Our target is a protein annotated as an addiction module antitoxin, and our binder is a minibinder of 76 residues. The site in question has two neighbouring parts: a helical face, where leucines lie among charged side chains, and a stretch of strand with backbone available for hydrogen bonding.

Here is the target sequence: MAYAVFLKRTAKRELEELPRRAHDKIVDQLLSLRDHPQPAGADKLHGREGYRLQIGEYLVLYVISNRERTVEIVSVAHRKAVYR

And here is the starting design: QSLFERLRVAFKKYLKENGYDTKKYLDKYDKLVLLVNPDGVPEEEVKKEIIEAFPDFGDFFKEFFEEEEAKEAAAQ

Computed backbone of the complex, before any changes:
Amino acid sequence: MAYAVFLKRTAKRELEELPRRAHDKIVDQLLSLRDHPQPAGADKLHGREGYRLQIGEYLVLYVISNRERTVEIVSVAHRKAVYR
Amino acid sequence: QSLFERLRVAFKKYLKENGYDTKKYLDKYDKLVLLVNPDGVPEEEVKKEIIEAFPDFGDFFKEFFEEEEAKEAAAQ
């Protein structure tokens, strides 16, 4: 059974502010998490729950619940903003 | 399983049984639901968005939602 993918409100706002091309690319990748919630490029976070996935110059943080079969998108941020 | 995941299962079956392009309409459904159903959005607002985005399937969606409401009422 596939996973339900949904955005936290903060992630939705961050996604809406992206350039159209980056927005569309990220949306397509998020939908693929429905069938493959842990793609090869996803890194499990240390010291906190969740995963990190780089899509272009952006980092997406998300949490998987196998019990509820959900993927919750927590944030979408430019890579350089995260590493400051 | 959320309401909109149960709806997806039913919509897929309906599309197949009635000879629609199942992949096309499910891809549109998945993209729409991702974007209109973030955390904190009222369920009724999401239902409205779905019906508006799929005008050719309005009767199917309305019937599904009515049946789910009846099931929930009976479970109370």

Every structure and every effect on binding that we discuss is computed, and none is measured.

At the start, the binder's second helix sets L34 among target V5, L7, L30 and L31, while binder K31 pairs with target D28. The first helix lies by target R34, and the loop after the second helix runs alongside target L7. Each variant makes one substitution in the binder and is compared with the best design so far.

We begin in the first helix with E5G. The glutamate rests against target A4 and forms a salt bridge with target R34. Predicted affinity is far lower with glycine, and the binder can no longer be placed reliably on the target. Glycine has no side chain to make either contact and also tends to loosen helices, so both effects may contribute.

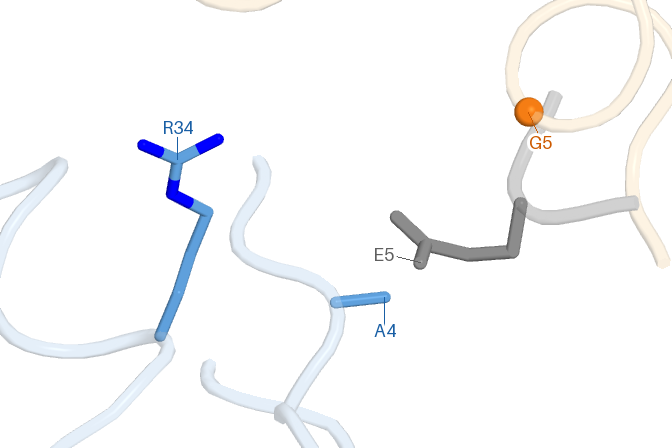
E5G is shown near target A4 and R34, with the old side chain in gray, the new residue in orange and the target's residues in blue. Throughout, dashed lines are the polar contacts of just the one model drawn; the discussion ignores those that don't recur across predictions.

D30S changes an aspartate in the second helix that also forms a salt bridge with target R34. This variant is a poorer predicted binder. Its position on the target is uncertain, so we can only suspect that losing the negative charge is part of the cost.

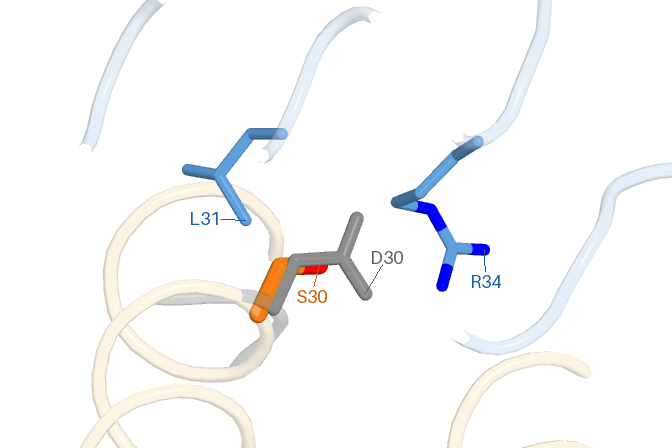
D30S is shown with target L31 and R34.

Near the binder's amino terminus, S2F replaces a loop serine that has no consistent contact with the target. Computed binding goes up, and we carry F2 forward. The phenylalanine itself only grazes target E68, while binder Q1 now meets target F6 and binder D30 meets target L31. The ring may help settle this end of the chain, though its own contact explains little here.

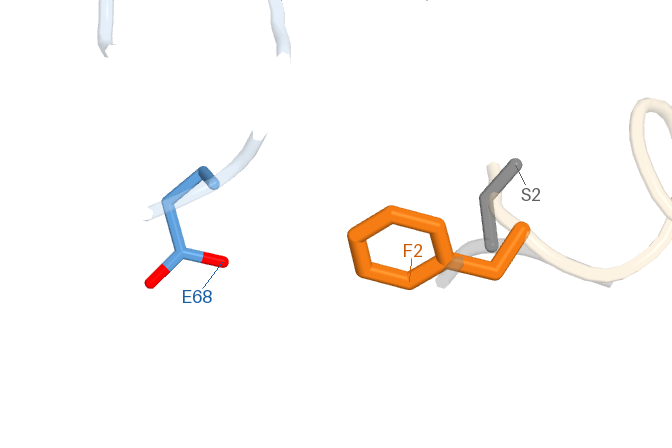
S2F is shown beside target E68.

Now consider D39R, in the loop after the second helix. The aspartate has a backbone-to-backbone hydrogen bond with target L7 and a backbone hydrogen bond to target R9, and it sits near the negative charge of target E72. The modelled interface improves greatly, so R39 joins F2 in the best design so far. Arginine keeps the bond to L7, lies against target F6 and forms a salt bridge with E72, plausibly turning repulsion into attraction. Meanwhile binder F2 settles onto target A4, F6 and T70, as binder Q1 leaves F6.

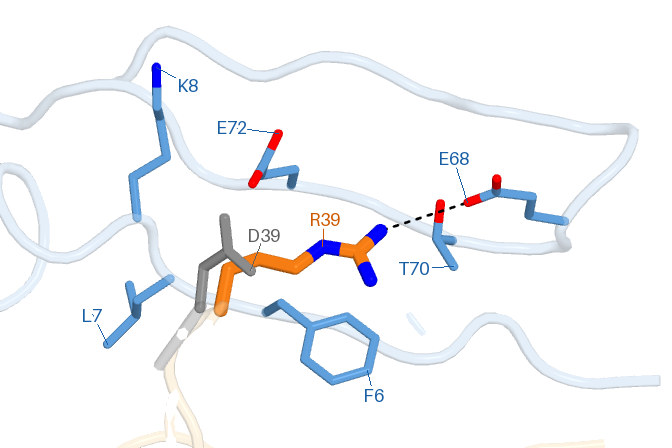
D39R is shown among target F6, L7, K8, E68, T70 and E72.

Back in the second helix, L35Y replaces a leucine whose contact is a backbone hydrogen bond to target K12. The result is a much poorer predicted binder. Yet the tyrosine touches target L7, K12 and H23, and hydrogen bonds to H23. Elsewhere some contacts form, but binder K31 loses its salt bridge with target D28, binder L34 leaves target L30, and binder F2 leaves target T70. The larger ring seems to gain its contacts by disturbing more useful ones.

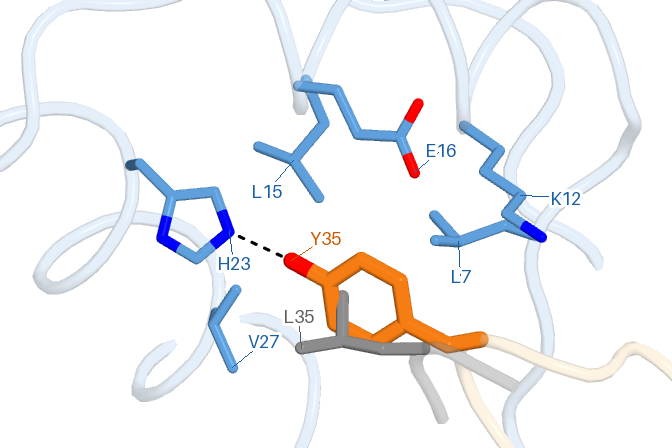
L35Y is shown with target L7, K12, L15, E16, H23 and V27.

P38S alters the loop proline that nestles against target L7 and K12. Computed binding goes down sharply. The binder shifts on the target, with serine touching target V27 and making a backbone hydrogen bond to target H23. Binder F2 loses target F6 and T70, and binder E5 loses target A4. Proline's rigid ring probably holds the loop in a shape that keeps these distant contacts aligned.

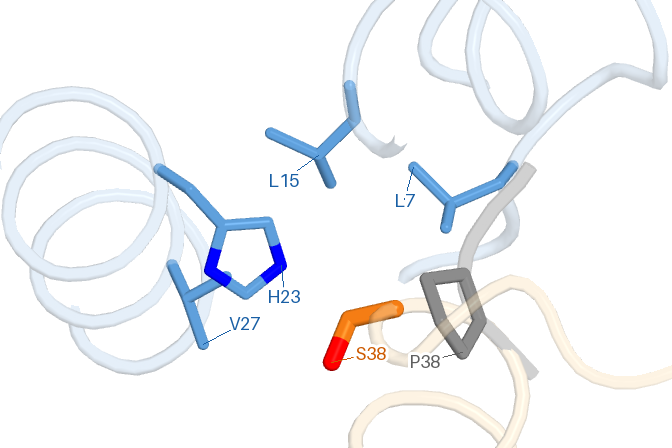
P38S is shown with target L7, L15, H23 and V27, with the old binder laid onto the new pose.

With E5R we reverse the charge of the glutamate that touches target A4 and pairs with target R34. The modelled interface deteriorates badly. Arginine only brushes target M1, A4 and R69, and although binder D30 picks up a salt bridge with R34, binder F2 comes off its patch. Taken with the glycine variant, this suggests that an acidic side chain here helps anchor the first helix.

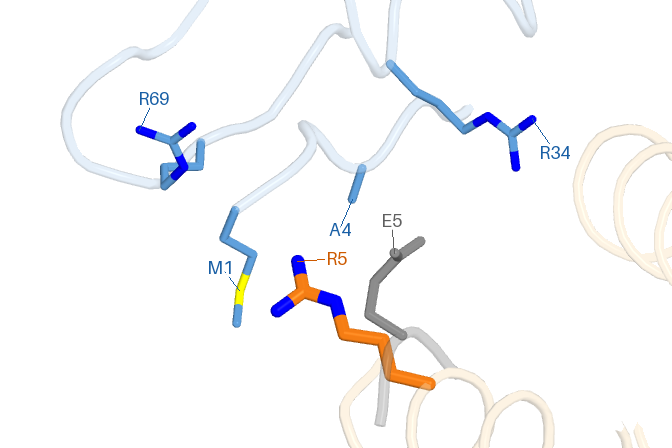
E5R is shown with target M1, A4, R34 and R69.

Q1M changes the binder's first residue, a glutamine in glancing contact with the target's own M1. Predicted affinity is higher, and we keep the methionine along with F2 and R39. It has no lasting contact with the target, so the contacts do not explain the gain.

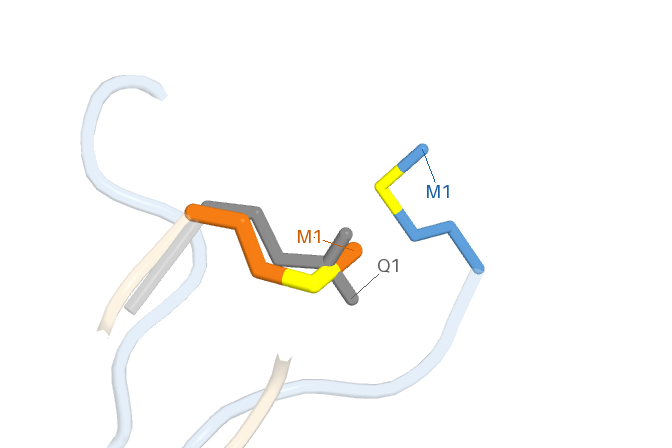
The binder's Q1M is shown near the target's M1.

Next comes R39H. In the best design so far, the arginine lies on target F6, makes backbone hydrogen bonds with target L7 and R9, and forms salt bridges with target E68 and E72. Histidine gives a poorer predicted binder. It preserves the backbone bonds and hydrogen bonds to E72, but the salt bridges and the contact with F6 are gone. Being shorter and mostly neutral, it probably lacks the reach and charge that suit this acidic patch.

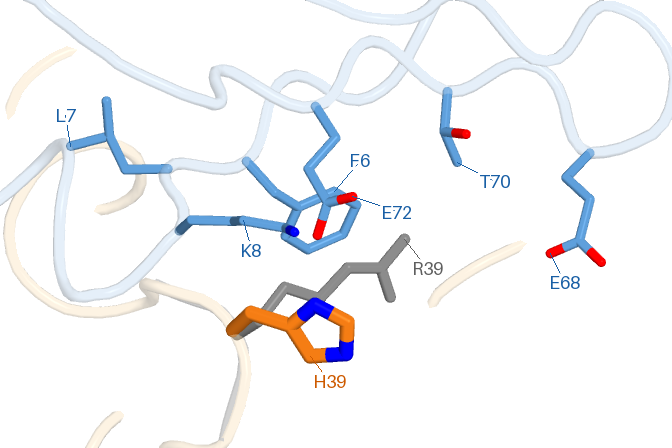
R39H is shown among target F6, L7, K8, E68, T70 and E72.

In the first helix, R8Y replaces an arginine that leans on target R34, with their positive charges close together. Predicted affinity is much lower, and no dependable arrangement of the complex emerges. Whatever the arginine contributes, perhaps packing or support for the binder's own fold, apparently outweighs the repulsion.

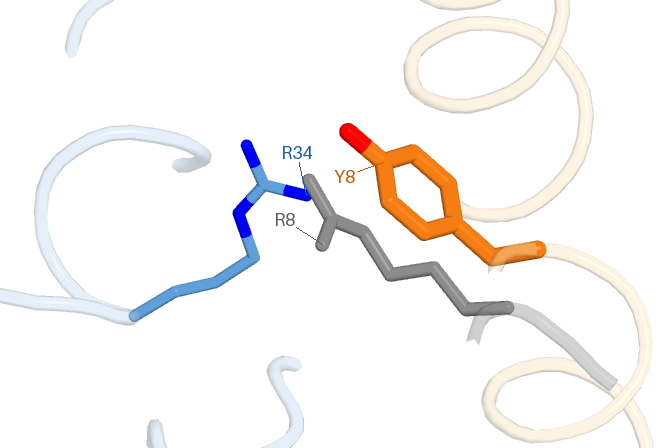
R8Y is shown beside target R34.

F2G removes the ring that now covers target A4, F6 and T70. Here computed binding goes down a long way. Glycine finds no stable contact, binder E5 loses target A4 and R34, and binder R8 no longer rests on R34, which binder D30 engages instead. We can infer that the ring helps hold the first helix in place as well as covering its own patch.

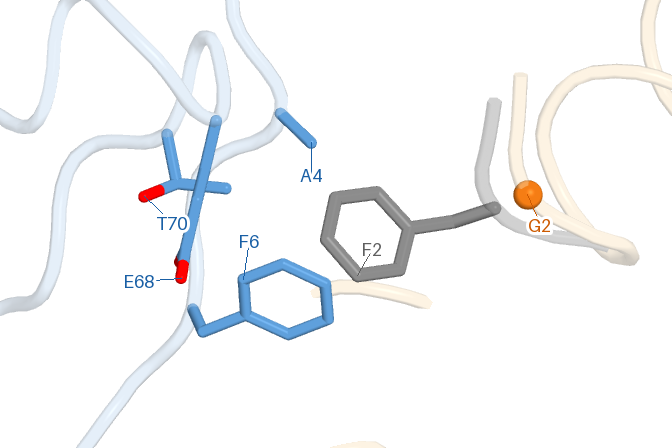
F2G is shown with target A4, F6, E68 and T70.

N37I takes us to a loop asparagine that only skims target F6. This is a far poorer predicted binder, with no trustworthy placement on the target. So light a contact does not account for the loss. Asparagine can adopt backbone shapes that are difficult for the branched isoleucine, and the loop may depend on one of them.

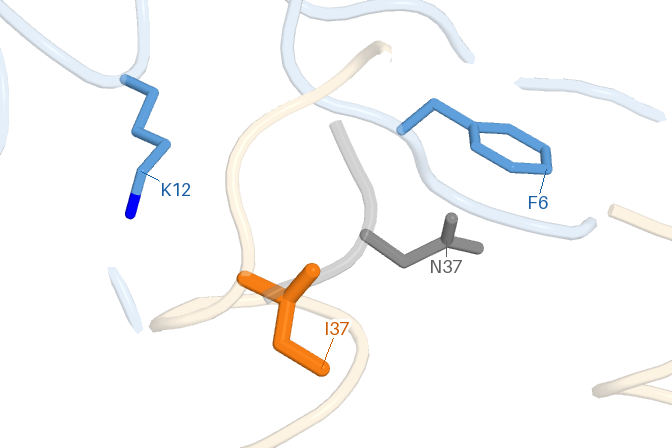
N37I is shown with target F6 and K12, with the variant laid onto the earlier design's pose.

D30Y returns to the aspartate in the second helix, which at this stage sits against target L31. The modelled interface deteriorates severely, leaving the binding geometry unresolved. Since both the small serine and the bulky tyrosine lose ground, a compact acidic residue may fit best near target R34, even when the salt bridge is absent.

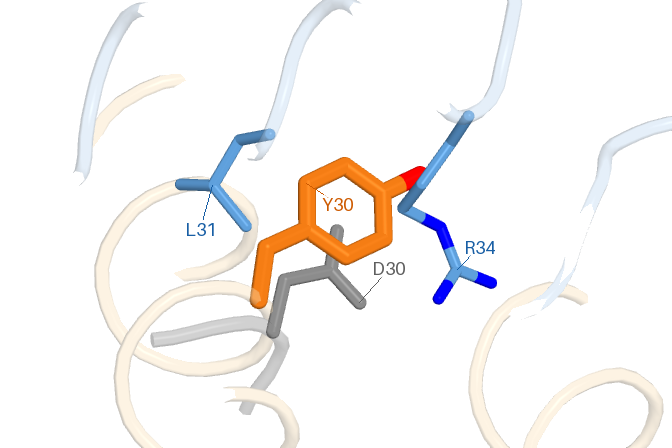
D30Y is shown with target L31 and R34.

F2V puts a small, branched hydrophobic side chain in place of the ring lying on target A4, F6 and T70. Predicted affinity is far lower, and the complex is too uncertain for us to read new contacts. Hydrophobic character alone appears insufficient, perhaps because valine cannot span the patch.

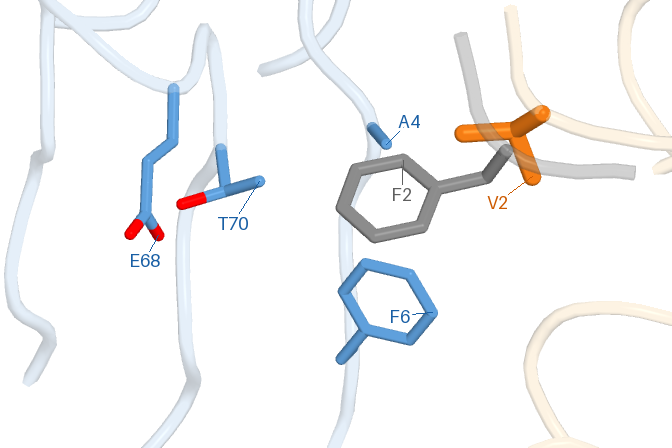
F2V is shown with target A4, F6, E68 and T70.

With R8L, leucine replaces the arginine that lies against target R34. Computed binding goes down steeply, and the binder has no well-defined position. Leucine is comfortable in helices, so a simple loss of helix seems unlikely. As with tyrosine, the missing feature may be arginine's long, flexible, charged side chain.

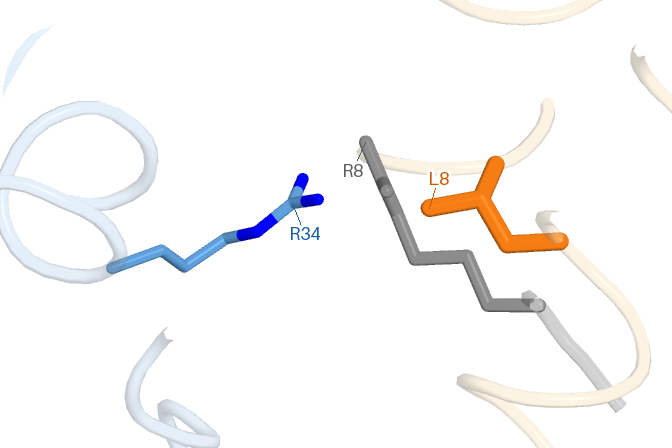
R8L is shown beside target R34.

P38L exchanges the proline on target L7 and K12 for a larger hydrophobic residue. We get a much poorer predicted binder, whose placement cannot be trusted. Neither serine nor leucine stands in for proline, which supports the idea that its compact shape and backbone constraint matter.

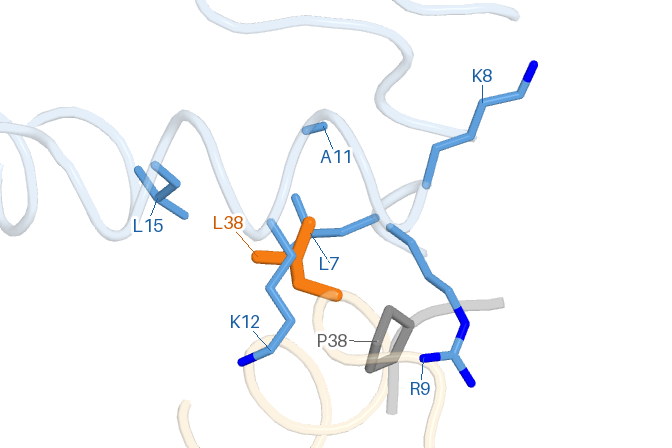
P38L is shown with target L7, K8, R9, A11, K12 and L15, with the variant laid onto the earlier design's pose.

F2H puts histidine where phenylalanine contacts target A4, F6 and T70. Predicted affinity is essentially unchanged, and we stay with phenylalanine. Histidine covers the same residues and adds a hydrogen bond to the backbone of target E68, while binder N37 comes to rest on F6. Set beside serine, glycine and valine, this suggests that a flat aromatic ring is the useful feature.

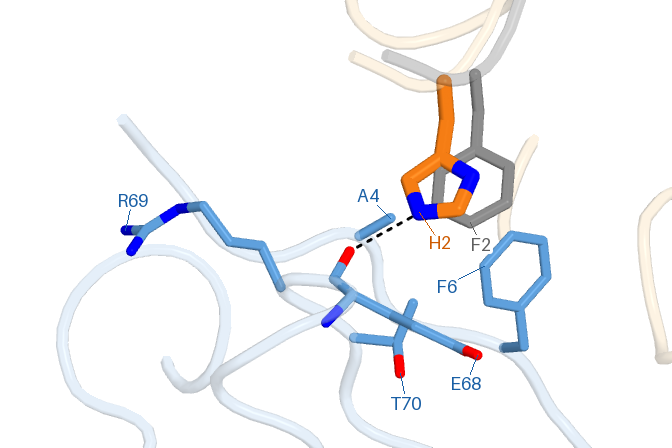
F2H is shown with target A4, F6, E68, R69 and T70.

The best design overall is therefore Q1M+S2F+D39R, a far better predicted binder than the starting design.

Its sequence is: MFLFERLRVAFKKYLKENGYDTKKYLDKYDKLVLLVNPRGVPEEEVKKEIIEAFPDFGDFFKEFFEEEEAKEAAAQ

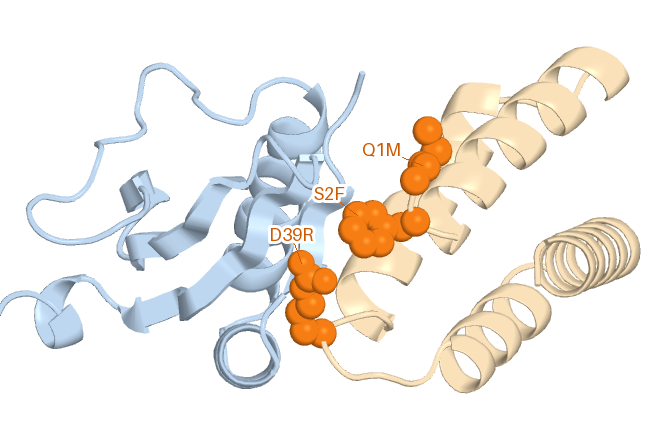
The whole final complex is shown with the target in pale blue, the binder in pale orange and the side chains that differ from the start as orange spheres.

So what does this target want from a binder? Along its strands, the predictions favor an aromatic ring at binder position 2, either phenylalanine or histidine, over target A4, F6 and T70. They favor a long, positive side chain at binder position 39, where arginine reaches target E68 and E72 while its backbone pairs with target L7. In the same binder loop they prefer N37 and P38, probably for their shape, and G40 adds a backbone hydrogen bond to target R9. Methionine is preferred to glutamine at binder position 1, for reasons we cannot see.

On the helical face, the favored design keeps binder L34 in its hydrophobic patch and binder K31 paired with target D28, though neither position is varied here. Around target R34, the predictions favor acidic side chains at binder positions 5 and 30, together with arginine at 8 despite its like charge. They argue against removing those charges, giving up the ring at position 2, replacing the loop proline, or enlarging binder L35 to tyrosine, whose new contacts come with much lower predicted affinity.